An antibody aimed at this site on a bacterial acyltransferase faces a chemically mixed surface. Acidic and basic side chains sit among small polar residues, exposed backbone and a few hydrophobic groups, spread over strands and loops. Covering polar groups strips away their water, so a binder has to repay that cost with suitable partners while also fitting the shape of the surface.

Target sequence: MHHHLYRLIRRVAHIPSFWIYRYIIGYKIDKTTYVSFNALLDRSNPGGIVIGAYSIVTARAVVLAHDYVRNIRCTTIIGSNCFIGVGAIILPGVTIGDGSIVGAGSVVTRDVPPSSLVVGNPARVLREITVGKYGKLIGQ

Starting antibody variable domains: VH: QVQLKESGPGLVAPSQSLSITCTVSGFSLTDYRVNWVRQPPGKGLEWLGMILRSGETHYNSALKSRLSISKDNSKSQVFLKMNSLHTDDTARYYCARQSQTYLDYWGQGTTLTVSS VL: DIQMTQSPASLSASVGETVTITCRASGNADDYLAWYQQKQGKSPQLLVYYADHLADGVPSRFSGSGSGTQYSLKINSLQPEDFGSYYCQHYYDNVFTFGGGTKLEIK

Predicted starting complex, target first:
């Protein structure tokens, strides 16, 4: 009973936020990607936030597309099948390559190659990985 | 824009060695893995091996003793070497770019004939 | 290593028909299965990855399905340009494995 109701509430909540994100605010997020309601997506340049298919942006992650200091609007790209860890910060103009995992609390200051696990502040490539949908790690 | 092109000797005698070069463009070998696949005439695809971004290699276990894959990132080239050739090694040899669990771009292939 | 058994080995069909090609894995493939099309004299081209995701530029008449050990490629409303060979492929732990292939001929 609570399990079914909980799933219904989550689906209903997701549909309005995706519609608001894409059609009212203007983020370019694929419909299959999940963005936590607690994630902070830069509202000052929403057309500059691009997120591919089957990615996850988790709680308190921050995705920026405006370099205020230089007064530059950037395109920040998160690829397909990426996992953006809790509290990670993606700086303006960064591209996260497909199939990459950004570790919790990491600060990504440079482009991340595809199929990479990055951690730290500034984030560095820890190792090469292979993922399935939603950044599910495959193998060792 | 992504392209891979194989070049090799075409005809080689048995017991000799094969060397095929895959030249890539439109992507960096520091970002993507490359795989080698062959196809004997009229037959299916057989995976030979891969080279990781790091340079680490993995091979088809049945052929491992005869295979060597290496690369030169600065020249955008991947190399396949195979020793102790047999007529059964006659095939079209492809290099292909790996994305996650699949091969998204393939070269045109180059034909190797092993003939006495 | 997981072995891929592909069926049928060859298939004849007319334009406008719907065909289905099957790939069976010797163990759970976890949906990490891809399909490739190879037209006569050409290199393989990716059609489907992750079992059911269409590659960019692939017509919607192609669809992949399945899970676990059983996977299928379906081609609706067959067109003349669809004839050729089809291969499934599995990936696990730095190893690629191809099915034996299916030759699709137009009747």
């Amino acid at each position: 009973m609570h399990h079914h109701l909980y799933r219904l509430i989550r689906r209903v909540a997701h549909i309005p936020s995706f519609w608001i994100y894409r059609y009212i605010i203007g983020y370019k997020i694929d419909k299959t990607t999940y963005v936590s309601f607690n994630a902070l997506l830069d509202r000052s340049n929403p057309g500059g936030i691009v997120i591919g298919a089957y990615s996850i942006v988790t709680a308190r992650a921050v995705v920026l597309a405006h370099d205020y200091v230089r007064n530059i609007r950037c395109t920040t790209i998160i690829g397909s099948n990426c996992f953006i860890g809790v509290g990670a910060i993606i700086l303006p103009g960064v591209t996260i390559g497909d199939g990459s995992i950004v570790g919790a609390g990491s600060v990504v200051t440079r482009d991340v190659p595809p199929s990479s696990l990055v951690v730290g502040n500034p984030a560095r490539v820890l190792r090469e990985i292979t993922v399935g949908k939603y950044g599910k790690l495959i193998g060792q | 824009q992504v392209q891979l092109k194989e070049s090799g000797p075409g005809l080689v005698a048995p017991s000799q060695s094969l060397s095929i070069t895959c030249t890539v463009s439109g992507f960096s070998l520091t970002d993507y893995r490359v795989n080698w696949v062959r196809q004997p005439p009229g037959k299916g695809l057989e995976w030979l091996g891969m080279i990781l971004r790091s340079g680490e290699t993995h091979y088809n276990s049945a052929l491992k003793s005869r295979l060597s894959i290496s690369k030169d990132n600065s020249k955008s080239q991947v190399f396949l070497k195979m020793n102790s050739l047999h007529t059964d090694d006659t095939a079209r040899y492809y290099c292909a770019r790996q994305s996650q669990t699949y091969l998204d771009y393939w070269g045109q292939g180059t034909t190797l004939t092993v003939s006495s | 290593d997981i072995q891929m058994t592909q069926s049928p080995a060859s298939l004849s069909a007319s334009v406008g028909e719907t065909v289905t090609i099957t790939c069976r894995a010797s163990g759970n493939a976890d949906d990490y299965l891809a399909w490739y099309q190879q037209k006569q004299g050409k290199s393989p081209q990716l059609l489907v990855y992750y079992a059911d995701h269409l590659a960019d530029g692939v017509p919607s008449r192609f669809s992949g399905s399945g899970s676990g050990t059983q996977y299928s490629l379906k081609i609706n409303s067959l067109q003349p340009e669809d004839f050729g060979s089809y291969y499934c492929q599995h990936y696990y732990d730095n190893v690629f494995t191809f099915g034996g292939g299916t030759k699709l001929e137009i009747k």

All structures here are predicted, and every binding outcome is computed from them, not measured. Residues are numbered sequentially along each chain, not by an antibody scheme.

In the starting model, heavy-chain Arg33 and Arg53 both form salt bridges with target Glu128, and heavy-chain Gln100 hydrogen bonds to target Ser115 and the Val131 backbone. Light-chain tyrosines cover target Thr130, Gly132, Lys133 and Ile138.

## Variant 1: light-chain H53D

Light-chain H53D, in CDR-L2, is predicted to boost binding. The histidine rests against target Tyr54, whereas the aspartate forms a salt bridge with target Lys133, and heavy-chain Arg53 gains a hydrogen bond to the target Ser115 backbone. Placing a carboxylate beside the lysine plausibly helps relative to histidine. This variant becomes the best design so far.

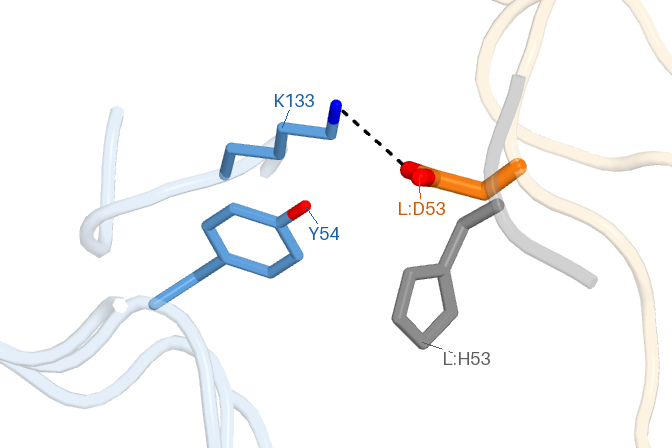
Light-chain H53D, with the old side chain in gray, the new one in orange, and target Tyr54 and Lys133 in blue. Only one of the repeated predictions is pictured each time, with dashes for its possible hydrogen bonds; the text goes by what most predictions agree on, which may be fewer bonds.

## Variant 2: heavy-chain R33M/R53E, light-chain Y92F

Combining heavy-chain R33M/R53E with light-chain Y92F is expected to reduce affinity sharply against the best design so far. Both arginines that pair with target Glu128 are gone, and one is replaced by a potentially repulsive acid. The antibody can no longer be placed reliably, so this explanation rests on the earlier contacts alone.

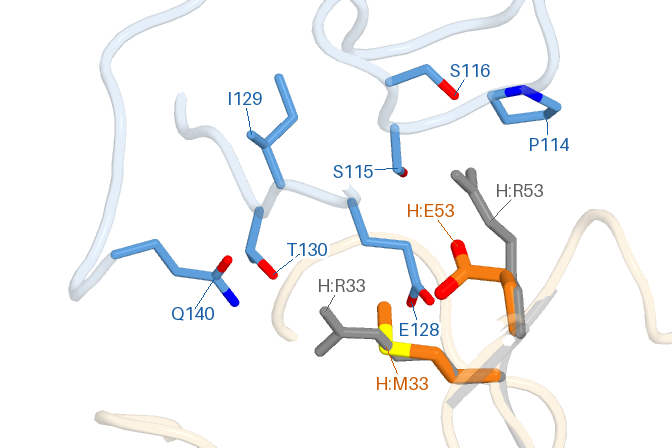
Heavy-chain R33M/R53E laid onto the earlier design's pose, near target Pro114, Ser115, Glu128 and Thr130.

## Variant 3: heavy-chain R33D

On its own, heavy-chain R33D in CDR-H1 is predicted to destabilize the complex severely. The arginine pairs with target Glu128 and hydrogen bonds to Thr130, while the aspartate variant yields no dependable binding geometry. A short, negative side chain probably cannot replace either interaction and may repel the glutamate.

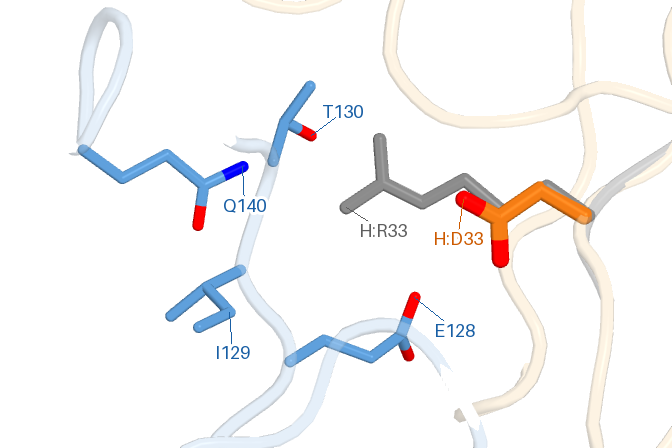
Heavy-chain R33D laid onto the earlier design's pose, beside target Glu128, Ile129 and Thr130.

## Variant 4: heavy-chain R53K, light-chain Y32I/Y91S

Heavy-chain R53K with light-chain Y32I/Y91S underperforms in silico. The lysine keeps the arginine's hydrogen bonds but not its salt bridge to target Glu128, and the isoleucine still meets target Ile138. Target Thr130 loses both the ring and the hydroxyl of light-chain Tyr91, as well as its hydrogen bond from heavy-chain Arg33. Uncovering that threonine may be costly, though the mutations cannot be judged separately.

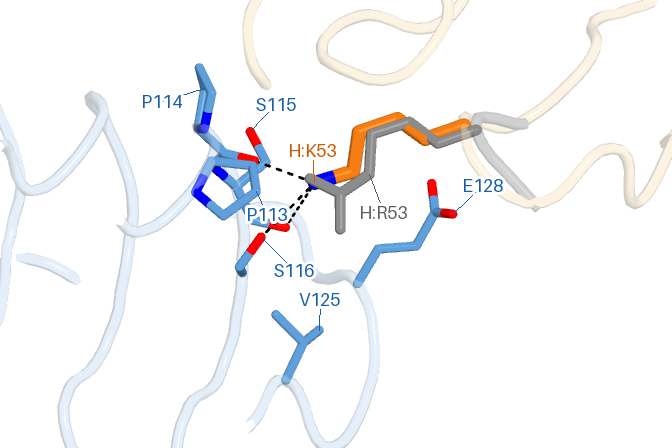
Heavy-chain R53K with target Pro114, Ser115, Ser116 and Glu128.

## Variant 5: heavy-chain L52F/R53L

The CDR-H2 pair, heavy-chain L52F/R53L, is expected to enhance affinity. Phenylalanine lies against target Glu128, as its predecessor does. The new leucine gives up the arginine's salt bridge and side-chain hydrogen bonds, but fits against target Pro114 and Glu128 and keeps the backbone hydrogen bond to the latter.

New hydrogen bonds join heavy-chain Arg33 to the target Ile129 backbone, heavy-chain Ser54 to target Glu128, and light-chain Tyr50 to target Asn81. In exchange, heavy-chain Asp31 and Tyr32 leave target Pro114, and light-chain Tyr50 releases the target Val131 backbone. Nonpolar packing and rearranged hydrogen bonds seem to outweigh the losses, and both mutations are carried forward.

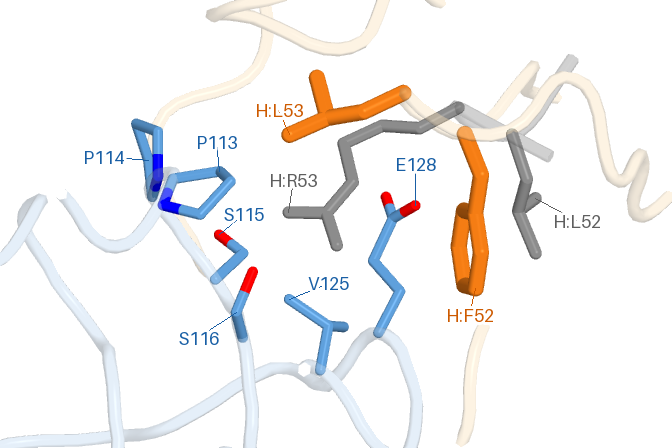
Heavy-chain L52F/R53L beside target Pro114, Ser115, Ser116 and Glu128.

## Variant 6: heavy-chain S54T, light-chain D53L

Heavy-chain S54T with light-chain D53L leaves predicted binding about level with the best design so far. Threonine preserves serine's hydrogen bonds to target Glu128 and adds packing. Leucine trades a salt bridge to target Lys133 and a hydrogen bond to Tyr54 for nonpolar contact with that tyrosine. Either the changes offset each other or the light-chain position has more than one workable chemistry. Neither is kept.

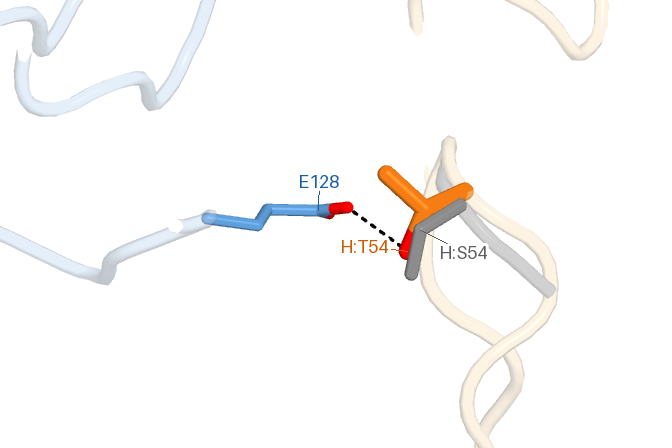
Heavy-chain S54T next to target Glu128.

## Variant 7: heavy-chain R33S/L53A/Q100N

With heavy-chain R33S/L53A/Q100N, the antibody is predicted to bind far worse. Each mutation shortens a side chain that reaches the target: arginine at Glu128 through Thr130, leucine at Pro114 and Glu128, and glutamine at Ser115 and Val131. No trustworthy pose emerges. Given variant 3, losing the arginine is a likely contributor.

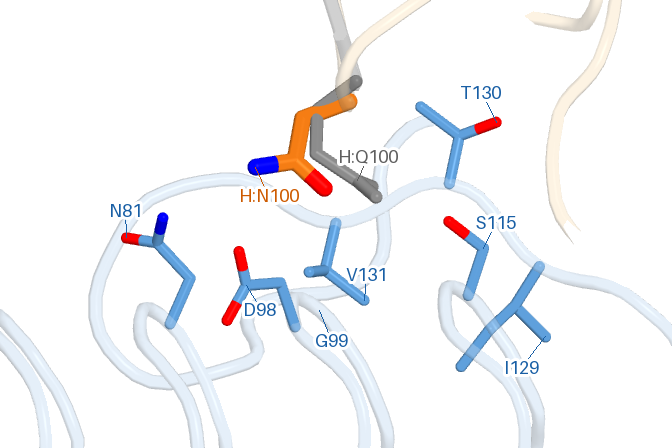
Heavy-chain Q100N among target Asn81, Ser115, Thr130 and Val131.

## Variant 8: heavy-chain R33F/S54T, light-chain Y91N

Heavy-chain R33F/S54T plus light-chain Y91N is predicted to diminish binding greatly. Phenylalanine touches target Ser115 but supplies none of arginine's polar contacts, and asparagine only grazes target Thr130 and Ile138. Heavy-chain Gln100 also loses its hydrogen bonds, although the new threonine keeps those of the serine. Heavy-chain Glu56 now sits close to target Glu128, which suggests that the arginine also offsets repulsion between these acids.

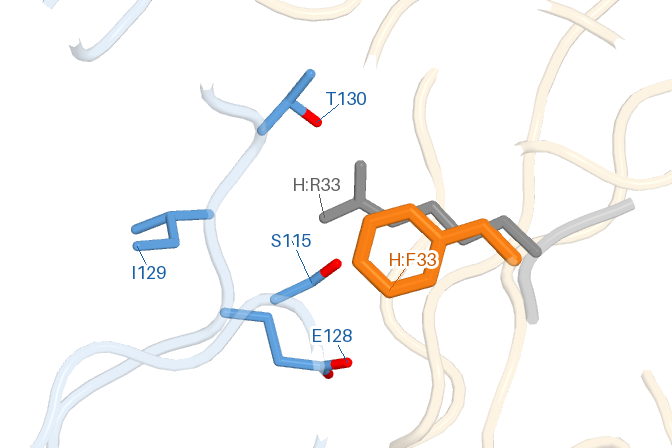
Heavy-chain R33F with target Ser115, Glu128, Ile129 and Thr130.

## Variant 9: heavy-chain S54Y, light-chain Y91F/N94S

Expected affinity is essentially unchanged by heavy-chain S54Y with light-chain Y91F/N94S. The new tyrosine exchanges a side-chain hydrogen bond to target Glu128 for one to Ser116 and lies against Val125 and Glu128. Light-chain Phe91 still covers target Thr130 and Ile138, hinting that the ring matters more than the hydroxyl. Light-chain position 94 offers little contact either way, and light-chain Asp53 loses its salt bridge. The variant is set aside.

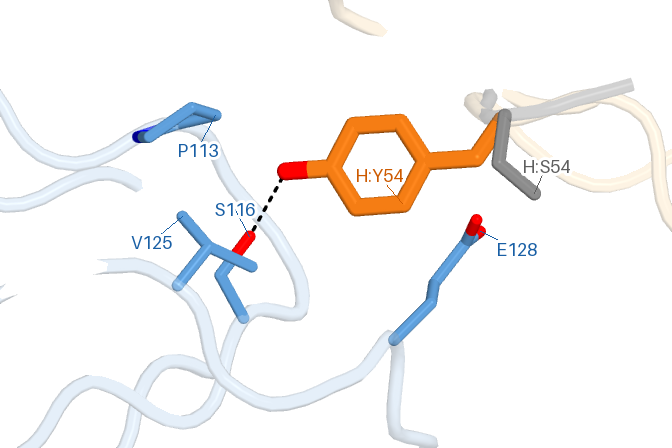
Heavy-chain S54Y near target Pro113, Ser116, Val125 and Glu128.

## Variant 10: light-chain Y92H

Light-chain Y92H, in CDR-L3, roughly matches the best design so far in silico and is not retained. Tyrosine rests on target Ile138 and Gly139, whereas histidine only brushes Ile138, and light-chain Asp93 loses a hydrogen bond to the target Gln140 backbone. These contacts at the end of the target chain appear to contribute little.

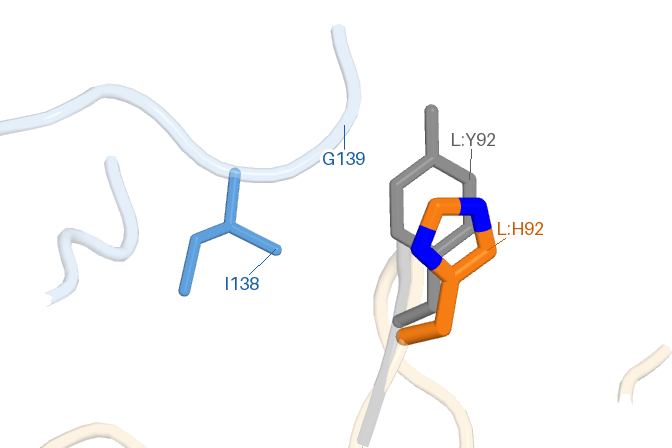
Light-chain Y92H beside target Ile138 and Gly139.

## Variant 11: heavy-chain R33Y

The single mutation heavy-chain R33Y is expected to reduce affinity. Tyrosine keeps the hydrogen bond to the target Ile129 backbone and meets Ser115, but the links to Glu128 and Thr130 vanish. Heavy-chain Glu56 again lies near target Glu128. A neutral hydrogen bond donor apparently does only part of arginine's job.

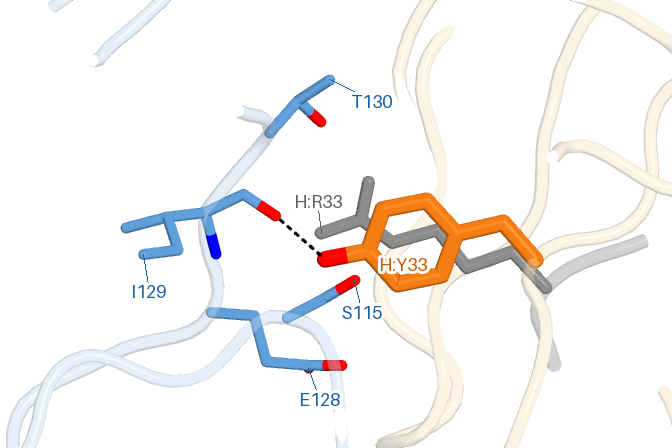
Heavy-chain R33Y with target Ser115, Glu128, Ile129 and Thr130.

## Variant 12: heavy-chain R33S, light-chain Y50Q

Heavy-chain R33S paired with light-chain Y50Q underperforms by a wide margin in silico. Serine makes no lasting contact with the target, and heavy-chain Glu56 once more approaches target Glu128. Glutamine stays against target Lys133 but lacks tyrosine's hydrogen bond to Asn81, while light-chain Asp53 loses its bond to target Tyr54. Both mutations may contribute.

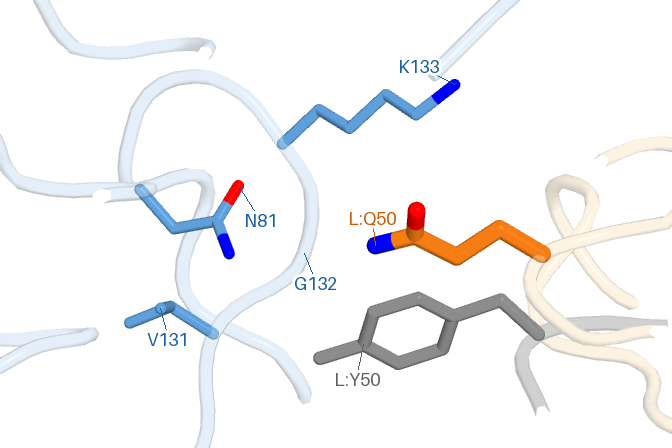
Light-chain Y50Q near target Asn81, Val131, Gly132 and Lys133.

## Variant 13: heavy-chain F52W/Q100N

Heavy-chain F52W/Q100N is predicted to bind about as well as the best design so far. Tryptophan takes over phenylalanine's contact with target Glu128, and the shorter asparagine reaches the target Val131 backbone but not Ser115. At target Lys133, a backbone hydrogen bond from light-chain Tyr32 appears as the salt bridge from light-chain Asp53 disappears. The exchanges seem to balance, and neither mutation is adopted.

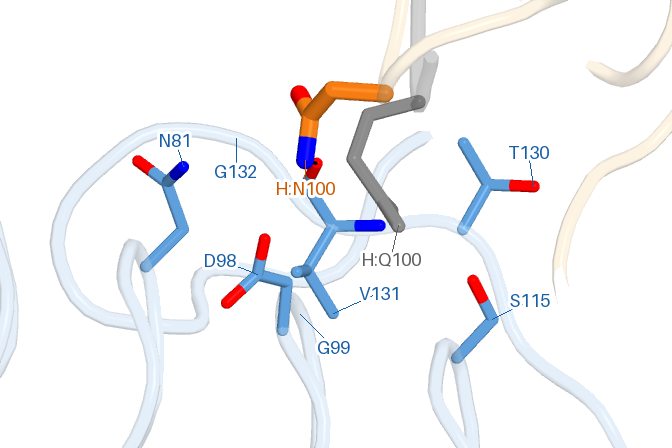
Heavy-chain Q100N with target Ser115, Thr130, Val131 and Gly132.

## Variant 14: heavy-chain F52A, light-chain Y91F

Together, heavy-chain F52A and light-chain Y91F leave the predicted stability of the complex about the same. Alanine hardly reaches target Glu128, but heavy-chain Asp31 returns to target Pro114, and the same exchange as in variant 13 occurs at target Lys133. Light-chain Phe91 again preserves the ring's packing. Bulk at heavy-chain position 52 therefore looks dispensable here, though the variant is not carried forward.

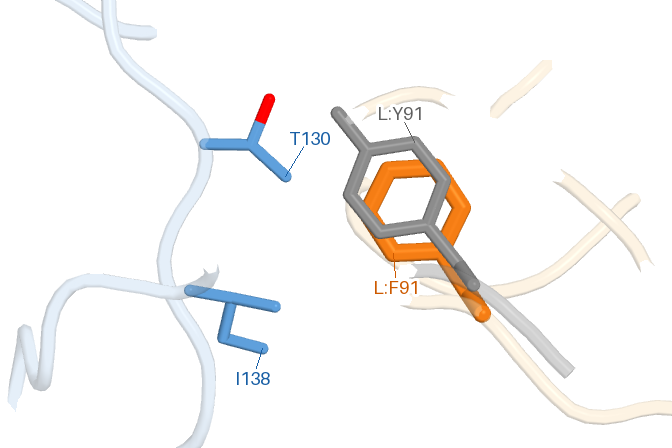
Light-chain Y91F beside target Thr130 and Ile138.

## Variant 15: heavy-chain T101V, light-chain Y32D/Y92D

Heavy-chain T101V with light-chain Y32D/Y92D outperforms the best design so far in silico. In CDR-L1, light-chain Asp32 replaces ring contacts at target Gly132 and Ile138 with a salt bridge to Lys136, and light-chain Asp30 gains a backbone hydrogen bond to that lysine. Light-chain Tyr50 adds packing against target Tyr54 and Gly132.

Heavy-chain position 101 only skims the target before and after, light-chain Asp92 surrenders most of the tyrosine's contact, and heavy-chain Gln100 loses its hydrogen bonds. Engaging target Lys136 is a plausible source of the gain, but no mutation is tested alone. All three are carried forward.

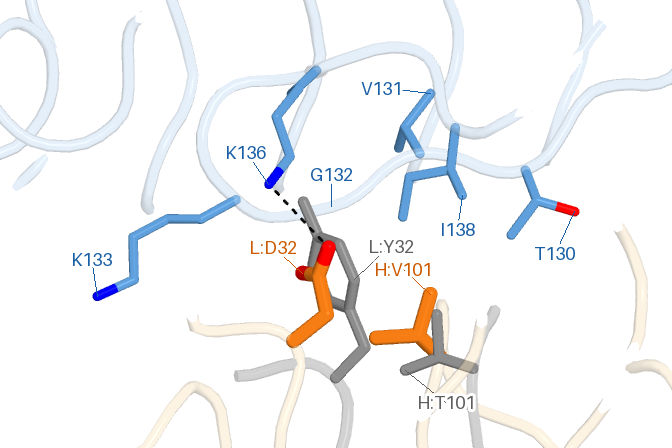
Light-chain Y32D and heavy-chain T101V with target Thr130, Val131, Gly132, Lys136 and Ile138.

## Variant 16: heavy-chain Q100N, light-chain A29L

Adding heavy-chain Q100N and light-chain A29L is predicted to destabilize the complex. Asparagine gains a hydrogen bond to the target Val131 backbone, and light-chain position 29 makes no steady contact in either form, so direct contacts do not explain the result. Neighboring light-chain Asp30 loses its backbone hydrogen bond to target Lys136, perhaps because the larger leucine shifts CDR-L1.

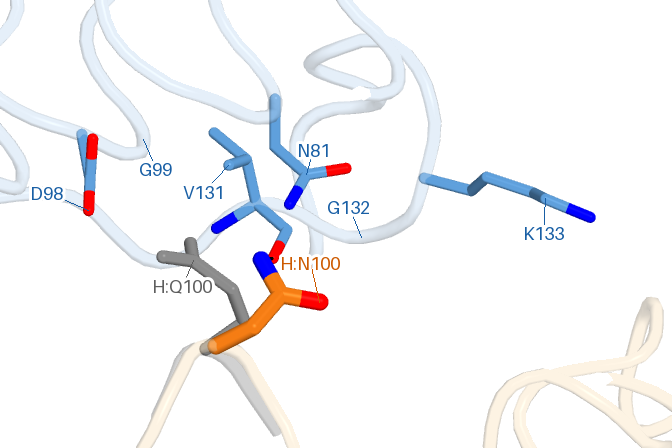
Heavy-chain Q100N near target Asn81, Val131, Gly132 and Lys133.

## Variant 17: heavy-chain R33K, light-chain N28Y/D30E

Heavy-chain R33K with light-chain N28Y/D30E is expected to reduce affinity substantially. Lysine retains the hydrogen bonds to target Ile129 and Thr130 yet misses the salt bridge to Glu128, despite its positive charge. Light-chain Glu30 still pairs with target Lys136 but lacks the backbone hydrogen bond, and light-chain Tyr28 finds no stable partner. Geometry seems to matter as well as charge, at one or both of the charged positions.

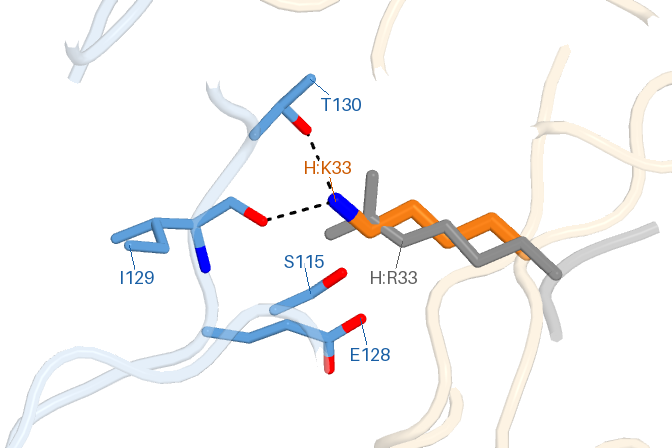
Heavy-chain R33K beside target Ser115, Glu128, Ile129 and Thr130.

## What the predictions favor

The best design overall is variant 15, which carries heavy-chain L52F/R53L/T101V and light-chain Y32D/H53D/Y92D. It is predicted to bind far better than the starting antibody, with a confidently modelled interface.

Final sequence: VH: QVQLKESGPGLVAPSQSLSITCTVSGFSLTDYRVNWVRQPPGKGLEWLGMIFLSGETHYNSALKSRLSISKDNSKSQVFLKMNSLHTDDTARYYCARQSQVYLDYWGQGTTLTVSS VL: DIQMTQSPASLSASVGETVTITCRASGNADDDLAWYQQKQGKSPQLLVYYADDLADGVPSRFSGSGSGTQYSLKINSLQPEDFGSYYCQHYDDNVFTFGGGTKLEIK

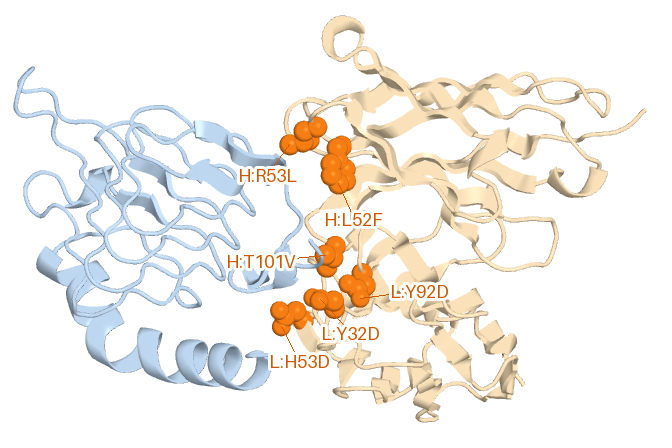
The whole final complex, with the target in pale blue, the antibody in pale orange, and side chains that differ from the start as orange spheres.

Above all, the predictions favor arginine at heavy-chain position 33, where its long side chain and broad guanidinium group can engage target Glu128, the Ile129 backbone and Thr130 together. A second positive charge at heavy-chain position 53 appears unnecessary, since leucine there, introduced with Phe52, serves well against target Pro114 and Glu128. Heavy-chain positions 52 and 54 accept a range of sizes, with the backbone of position 54 bonding to target Glu128 across the side chains tried.

On the light chain, the models favor acids at positions 30 and 32 facing target Lys136, and aspartate over histidine at position 53 near target Lys133, although that salt bridge appears replaceable. An aromatic ring at light-chain position 91 suits target Thr130 and Ile138, while light-chain Tyr50 spans target Tyr54, Asn81, Gly132 and Lys133. Light-chain position 92 is permissive.

The clearest thing to avoid is replacing heavy-chain Arg33, since every variant that does so is predicted to bind worse, even the one with lysine. Small polar residues at light-chain position 91 and changes that disturb the backbone hydrogen bond of light-chain Asp30 also look unfavorable, though that evidence comes only from combined mutations.